# Recognition of a Paenibacillus redoxin by a helical minibinder

The starting design is a 92-residue minibinder that lays two helices and their connecting loop against a redoxin family protein from Paenibacillus. All structures and binding changes described here come from computation, not from laboratory measurement.

Target sequence: MYVKFWASWCPICLAGLEEINNLSKEEKDFIVLTIVAPGYKNEKDTEAFKKWFSGVEEAPDLIVMLDEGGKIAEQFQVRGYPTSSYIDSNGMIVKTVPGHVDNKQIRESFATIK

Starting binder sequence: GEDEDEEDEETSKKIKELYKKLKELAEMLEKAIEKNKNKKSKKKTKSAAIALVKFFLKNGVLKVISDKKSIKLLKKIKNFIKKILDKVIKES

In silico complex, binder last:
């Protein structure tokens, strides 16, 4: 499972939405999940985020989960955005990478993650 | 149209059923982890998927924004969690 933590105010995150949307549609043997945290680190509240995201046309297929209050972000030790977490088939976080990663890097990582 | 309204209602029902199943799996996984807490080195199997599952249970709705496409993703997450649950039970 690949998890991307991002925020609506993060320009690097927004620039990467189309790329991660494309990965989420491709045939692959891992889950792509993205998470935002409404009401955490200056993110919009839930309703404002949903309204804002409905206008984002670059990622029509992207699944965004709402970590209200940032509890998941804290448990994954997310310090900044974007941050990628890589989870193996045992449910273990095998690495966390701050900053942008491209789809090639994500696929290469899962080639060695079981 | 009327066909879109029927699909939206059926989609909403499927999403509710999937969330119910996810909640059930989360409770089973939490119980299985608690049983294995008294056994050696089971902490490594408790990691991120457990945190996500507990978040589903405690913080109410981890909302998926794209309703229709959410069914496929929710099924994949359910199967992922179930595989982890089966491994935790097997290691018991």
């Amino acid at each position: 499972m690949y998890v991307k933590f991002w925020a609506s105010w993060c320009p690097i995150c927004l620039a990467g939405l189309e790329e991660i949307n494309n990965l989420s549609k491709e045939e692959k043997d891992f889950i792509v999940l993205t998470i935002v945290a409404p009401g955490y680190k200056n993110e919009k509240d839930t309703e404002a985020f949903k309204k804002w995201f409905s206008g984002v046309e670059e990622a029509p297929d992207l699944i965004v989960m709402l970590d209200e209050g940032g509890k998941i972000a804290e448990q994954f030790q997310v310090r900044g955005y974007p941050t990628s977490s890589y989870i193996d088939s045992n449910g273990m976080i095998v690495k966390t990478v701050p900053g942008h990663v491209d789809n090639k890097q994500i696929r290469e990582s899962f080639a060695t993650i079981k | 149209g009327e066909d879109e309204d029927e699909e939206d209602e059926e989609t909403s029902k499927k999403i509710k059923e999937l969330y119910k199943k996810l909640k059930e799996l989360a409770e089973m996984l939490e119980k299985a982890i608690e049983k294995n807490k008294n056994k050696k080195s089971k902490k490594k199997t408790k990691s991120a998927a457990i945190a996500l599952v507990k978040f589903f249970l405690k913080n109410g709705v981890l909302k998926v924004i794209s309703d229709k496409k959410s069914i496929k993703l929710l099924k994949k997450i359910k199967n992922f969690i179930k595989k982890i649950l089966d491994k935790v039970i097997k290691e018991s």

On the binder's second helix, Leu52, Phe55 and Phe56 cover a largely nonpolar surface formed by the target's Met65, Ile72 and Phe76. The connecting loop follows the target strand from Ile63 to Leu66. On the binder's third helix, Phe80 rests on the target's Met1, Ile31, Ile87 and Asp88, while Ile84 and Lys87 meet the target loop running from Ser89 to Gly91.

Each design is made from the template, the best design so far, and compared with it. Swaps always refer to binder residues.

## The two helical faces

With Ile84→Tyr in place, predicted binding is far weaker than for the starting template. Isoleucine lies against the target's Asn90 and Gly91, where a large aromatic ring may not fit. The variant has no reliable pose in which to check this, and the swap is dropped.

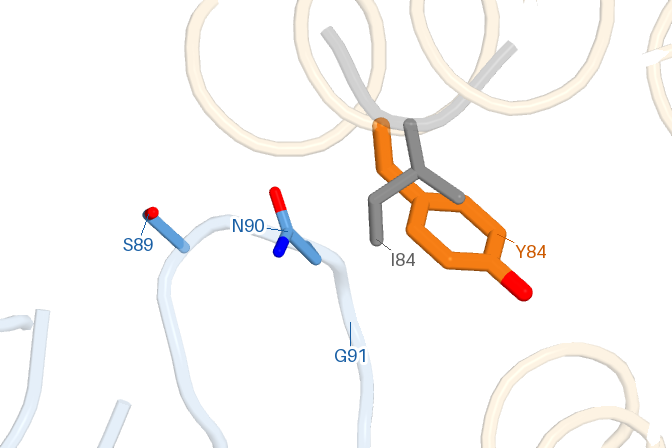
Ile84→Tyr beside target Ser89, Asn90 and Gly91, with the old side chain in gray, the new one in orange and target residues in blue. Dashes in these pictures mark polar contacts in a single prediction; a bond that most other predictions lack is treated as absent in the text.

Phe56→Tyr leaves the binder's modelled hold neither tighter nor looser. Either ring rests on the target's Met65, so the added hydroxyl seems tolerated. Binder Asn59 gains a hydrogen bond to the backbone of target Leu66, while binder Val64 leaves target Ile63. The template keeps phenylalanine.

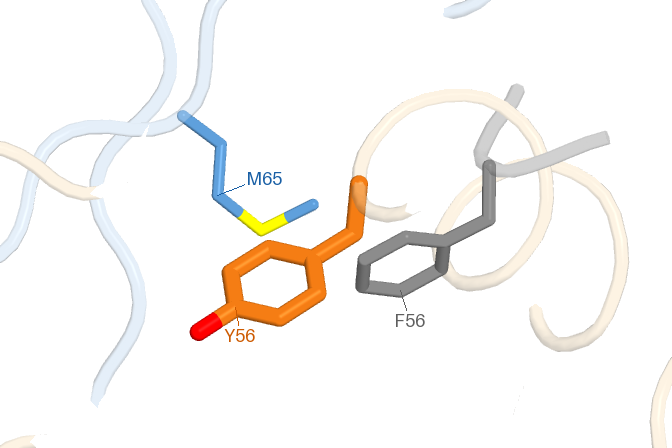
Phe56→Tyr at target Met65, with the old binder superimposed on the new pose.

Ala49→Glu + Phe80→His is predicted to make a much poorer binder, and is discarded. No dependable pose emerges. The pair puts a charge close to the target's Gly91 and a more polar ring in the mostly hydrophobic patch around its Ile31 and Ile87. Either could be costly.

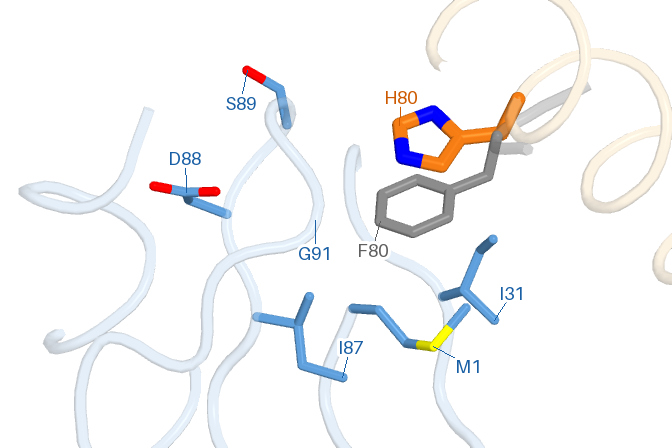
Phe80→His near target Met1, Ile31 and Ile87, with the variant superimposed on the earlier pose.

With Phe55→Leu, computed binding is stronger, and this design becomes the template. Phenylalanine touches the target's Asp67 and Ile72, whereas leucine reaches Met65 and Asp67. The smaller side chain may let its neighbors settle: binder Leu52 now meets target Val3, and binder Leu62 meets target Phe49 and Lys50.

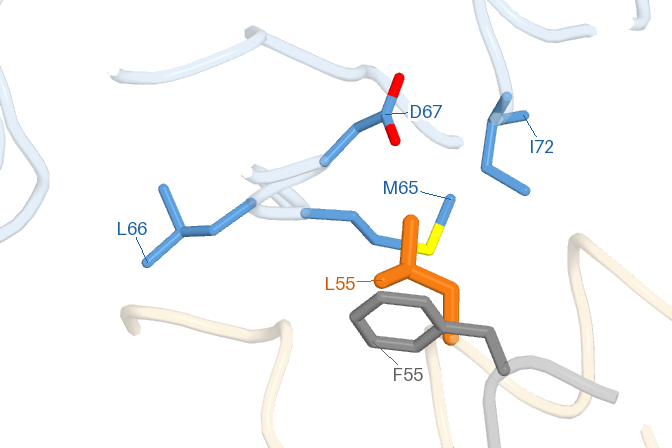
Phe55→Leu among target Met65, Leu66, Asp67 and Ile72, with the old binder superimposed on the new pose.

Ala51→Val + Phe80→Leu loosens the predicted hold. Valine makes fuller contact with the target's Ile72, but leucine gives up the ring's contacts with Met1 and Ile87 and touches Ser89 instead. Binder Lys87 also loses its hydrogen bonds to target Ser89, and binder Lys69 its salt bridge to target Asp61. Losing the ring is a plausible cause, though the swaps are not separated. Neither is kept.

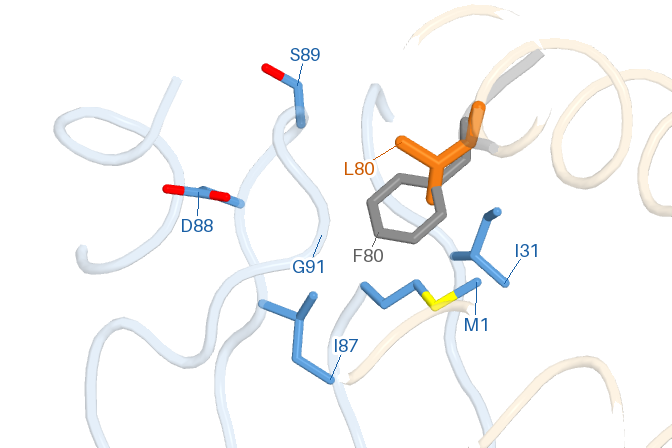
Phe80→Leu near target Met1, Ile31, Ile87 and Ser89.

## The target loop around Gly91 and the nearby rim

Ile84→Thr likely gives a poorer binder than the template, and is set aside. Threonine forms a hydrogen bond to the backbone of the target's Ser89, but binder Lys87 loses its own bond to that backbone, and the packing against target Asn90 and Gly91 disappears. A new polar contact apparently cannot replace the snug fit of isoleucine.

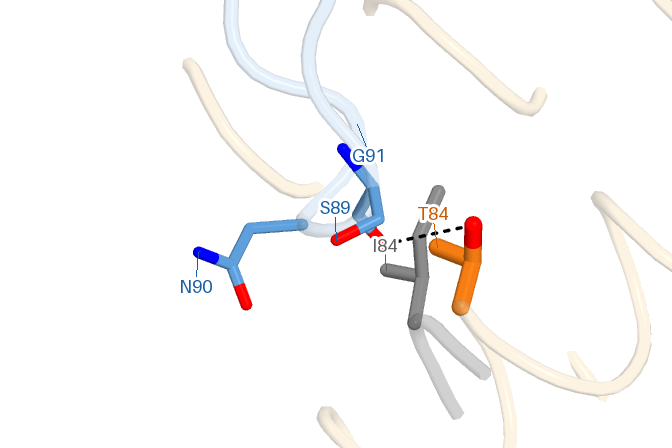
Ile84→Thr beside target Ser89, Asn90 and Gly91.

With Lys76→Met + Ile84→Ala, binding is expected to be weaker, so the template stands. Methionine keeps the contact with the target's Ile31 and removes a positive charge near its Lys28. Alanine, however, makes no lasting contact, and binder Lys87 again loses its bond to the target backbone. The resemblance to the threonine design casts suspicion on position 84 without proving it responsible.

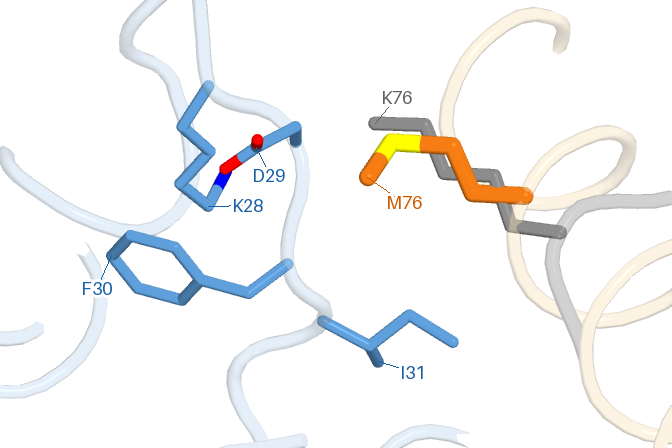
Lys76→Met near target Lys28, Phe30 and Ile31.

Thr45→Ser + Ala49→Ile tightens the modelled hold, and both swaps enter the template. Serine preserves threonine's contact with the target's Met92 and adds hydrogen bonds to the backbone of Gly91 and Ile93. Where alanine touches only Gly91, isoleucine also reaches the target's Phe76 and Ile87. Backbone recognition and hydrophobic filling may both contribute, in unknown shares.

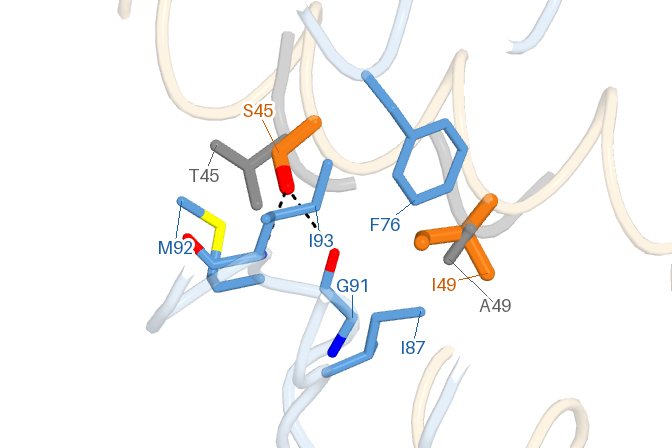
Thr45→Ser + Ala49→Ile against target Phe76, Ile87, Gly91, Met92 and Ile93.

Lys69→Asn + Lys76→Gln is likely on par with the template and is not adopted. In this template, binder Lys69 only grazes the target's Lys25, and asparagine finds no stable partner. Glutamine at 76 retains the contact with target Ile31 but loses the hydrogen bond to the backbone of Lys28. Neither lysine's charge appears essential.

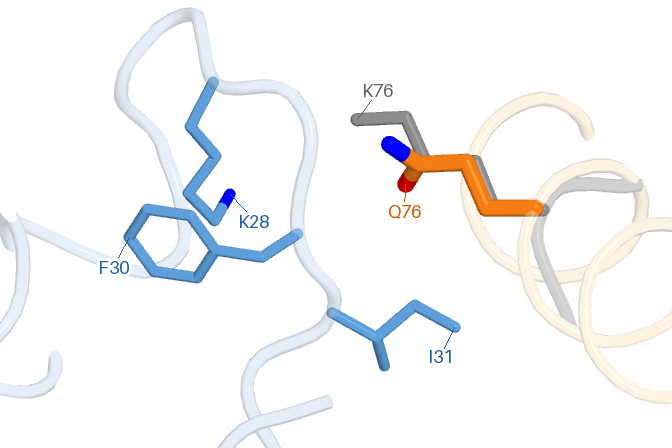
Lys76→Gln beside target Lys28, Phe30 and Ile31.

With Ile84→Pro, predicted binding falls far below the template's, and no convincing pose remains. Proline lacks the amide hydrogen that a helix needs, so it may distort the third helix as well as remove the packing on target Asn90 and Gly91. Isoleucine stays.

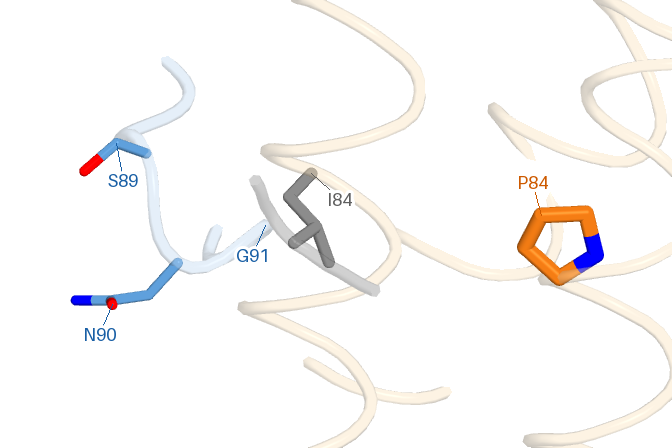
Ile84→Pro near target Ser89, Asn90 and Gly91, with the variant superimposed on the earlier pose.

## The second helix and the connecting loop

Leu55→Phe, a return to the starting residue, makes the computed hold much looser and is rejected. Both side chains touch the target's Ile35, Met65 and Ile72, but only leucine also meets Leu66 and Asp67. Farther along the helix, binder Ser45 loses its bond to target Gly91, and binder Ile49 leaves target Phe76. The ring may shift the seating of the whole helix.

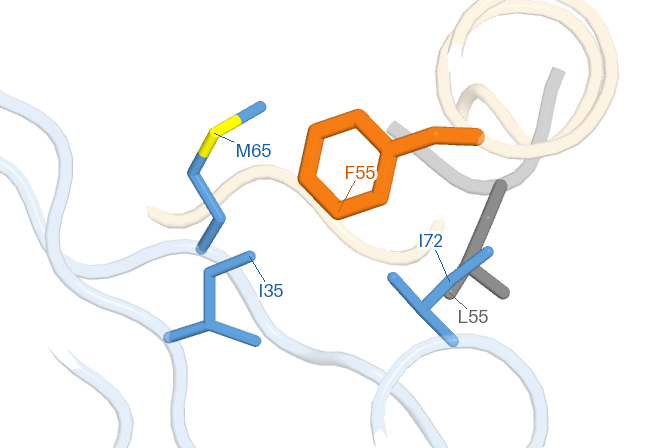
Leu55→Phe against target Ile35, Met65 and Ile72, with the old binder superimposed on the new pose.

Leu55→Pro + Lys87→Ile is expected to bind far more poorly, and the template is unchanged. The design has no trustworthy pose. Proline threatens the second helix at a central contact, while isoleucine cannot supply lysine's hydrogen bonds to the target's Ser89 and Asn90. Either could explain the loss.

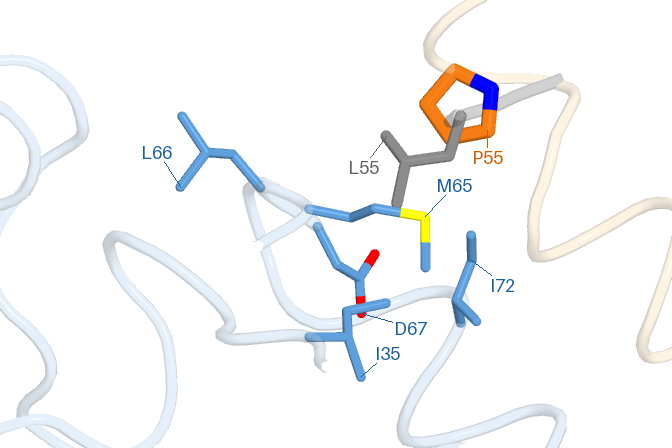
Leu55→Pro near target Met65, Leu66, Asp67 and Ile72, with the variant superimposed on the earlier pose.

With Lys46→Ile, modelled binding is stronger, and the swap joins the template. Lysine merely brushes the target loop from Asn90 to Met92, whereas isoleucine sits against Gly91. Glycine leaves the backbone exposed, and a compact nonpolar group probably covers it better than a flexible, charged one. Binder Lys63 also gains a hydrogen bond to the backbone of target Val56.

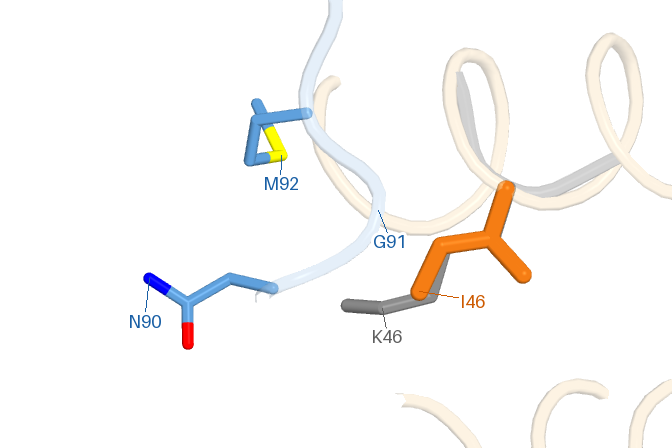
Lys46→Ile beside target Asn90, Gly91 and Met92.

Leu62→Val makes the predicted hold neither tighter nor looser, and leucine is retained. Leucine nestles among the target's Phe49, Lys50, Phe53, Val64 and Leu66, while the shorter valine keeps no steady contact. The contacts do not explain why this costs so little.

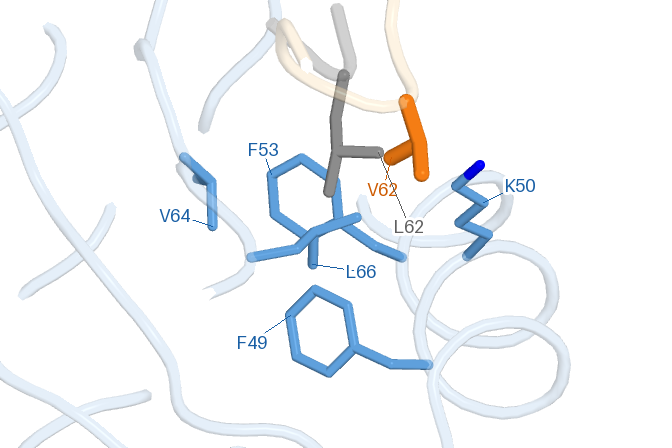
Leu62→Val near target Phe49, Lys50, Phe53, Val64 and Leu66.

## The target surface from Met65 to Phe76

Ala48→Leu + Ile65→Val likely binds about as well as the template and is not carried forward. Leucine extends alanine's contact with the target's Phe76 to Gln75 and Ile93, but binder Ala51 loses touch with target Ile72. In the binder's loop, valine meets target Asp61 in place of Ile63.

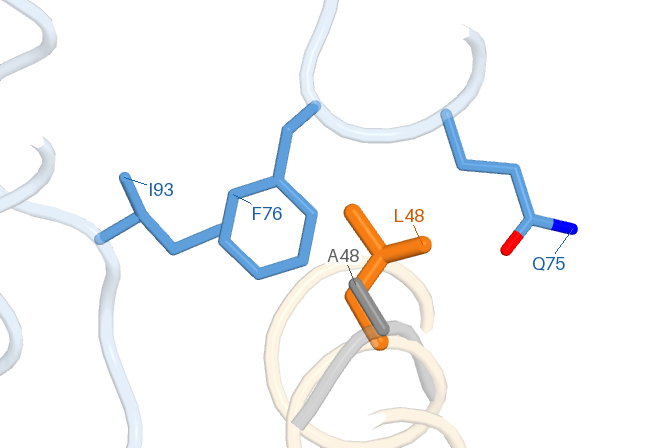
Ala48→Leu against target Gln75, Phe76 and Ile93.

With Ser45→Thr + Leu55→Met, computed binding is far weaker, and both swaps are dropped. Methionine touches the same target residues as leucine, although its flexible chain may fit differently. Threonine stays on the target's Met92 but lacks serine's bonds to the backbone of Gly91 and Ile93, perhaps because its methyl group hinders the approach. Those missing bonds are the clearest change, but neither swap is tested alone.

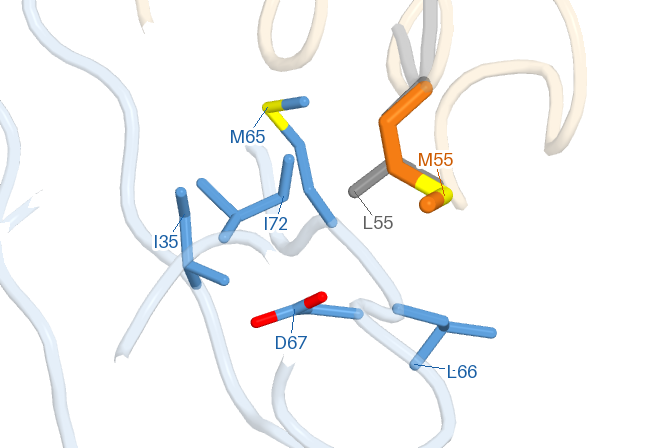
Leu55→Met among target Met65, Leu66, Asp67 and Ile72.

Ala48→Leu on its own leaves the expected hold essentially unchanged, so alanine remains. Leucine again adds the target's Gln75 and Ile93, while binder Ala51 and Leu52 lose target Ile72 and Met65, respectively. Gains at the edge may be offset nearer the center. The result also suggests that Ile65→Val has little effect in the earlier pair.

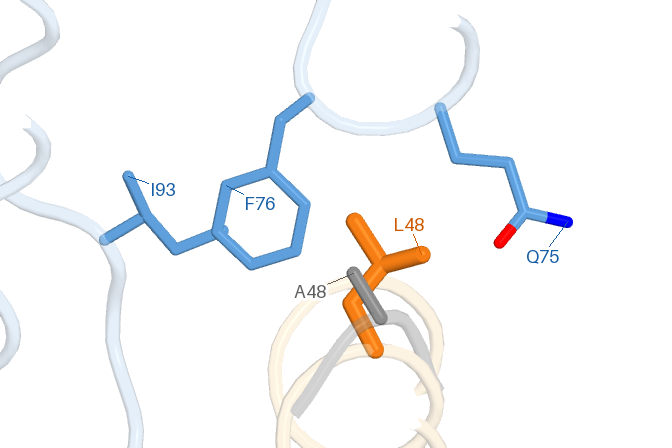
Ala48→Leu as a single swap beside target Gln75, Phe76 and Ile93.

Leu55→Met + Ile84→Gln is predicted to be a far poorer binder and is discarded. No credible pose is found. Both swaps replace branched nonpolar residues that lie against the target with longer, more flexible chains, and their separate effects are unknown.

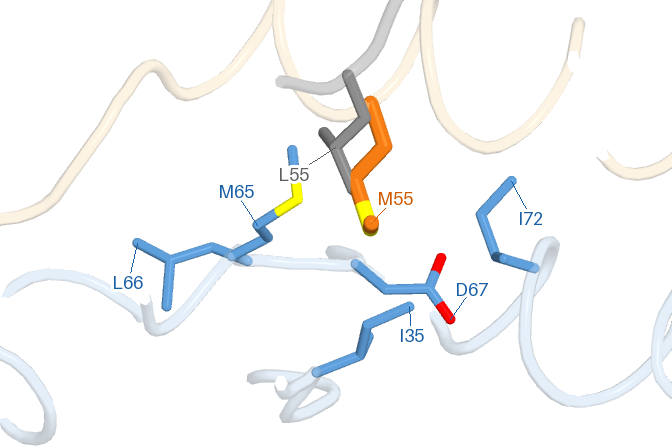
Leu55→Met near target Ile35, Met65, Leu66, Asp67 and Ile72.

With Ala48→Tyr, modelled binding is about the same, and the template is kept. The ring lies on the target's Gln75 and Ile93 instead of Phe76, and binder Ala51 and Leu52 lose target Ile72 and Phe76, respectively. As with leucine, extra bulk seems to trade one set of contacts for another.

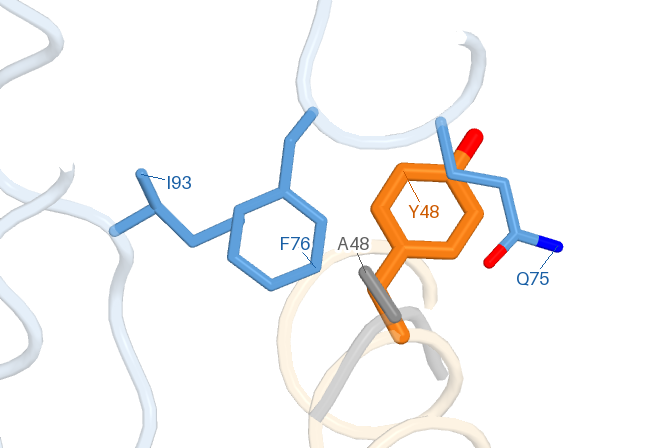
Ala48→Tyr near target Gln75, Phe76 and Ile93.

## The assembled interface

The best design carries Thr45→Ser + Lys46→Ile + Ala49→Ile + Phe55→Leu. It has a confidently modelled interface and is predicted to bind far better than the starting design.

Final binder sequence: GEDEDEEDEETSKKIKELYKKLKELAEMLEKAIEKNKNKKSKKKSISAIIALVKLFLKNGVLKVISDKKSIKLLKKIKNFIKKILDKVIKES

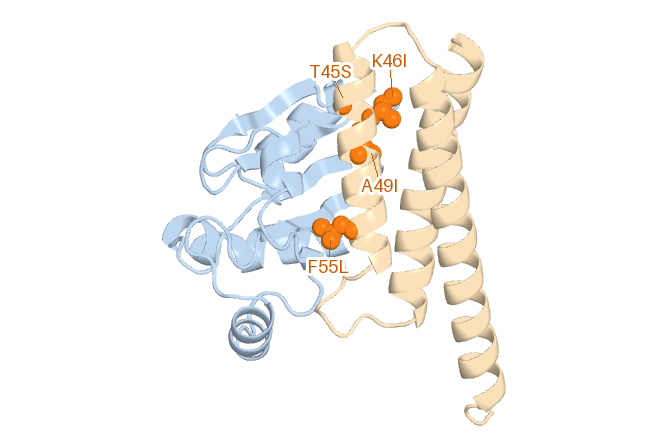
The whole final complex, with the target in pale blue, the binder in pale orange and side chains that differ from the start as orange spheres.

The predictions favor close, moderately sized nonpolar side chains at two sites. Against the target's Met65, Leu66, Asp67 and Ile72, binder position 55 prefers leucine to phenylalanine, with Leu52 and Phe56 packing alongside. Around the target's Gly91, isoleucine is favored at binder positions 46 and 84. Ile49 and the backbone-bonding Ser45 are favored there as a pair.

The models also support keeping binder Phe80 on the target's Met1, Ile31 and Ile87, and binder Lys87 bonded to its Ser89 and Asn90, although both are changed only alongside other swaps. Binder positions 48, 56, 62, 65, 69 and 76 tolerate the alternatives tried, without predicted gain.

The clearest things to avoid are tyrosine, threonine or proline at binder position 84 and phenylalanine at 55. Methionine or proline at 55 and glutamate at 49 are suspect, since they appear only in combinations predicted to bind far more weakly. Added bulk or a new hydrogen bond brings little in these models when it displaces existing contacts.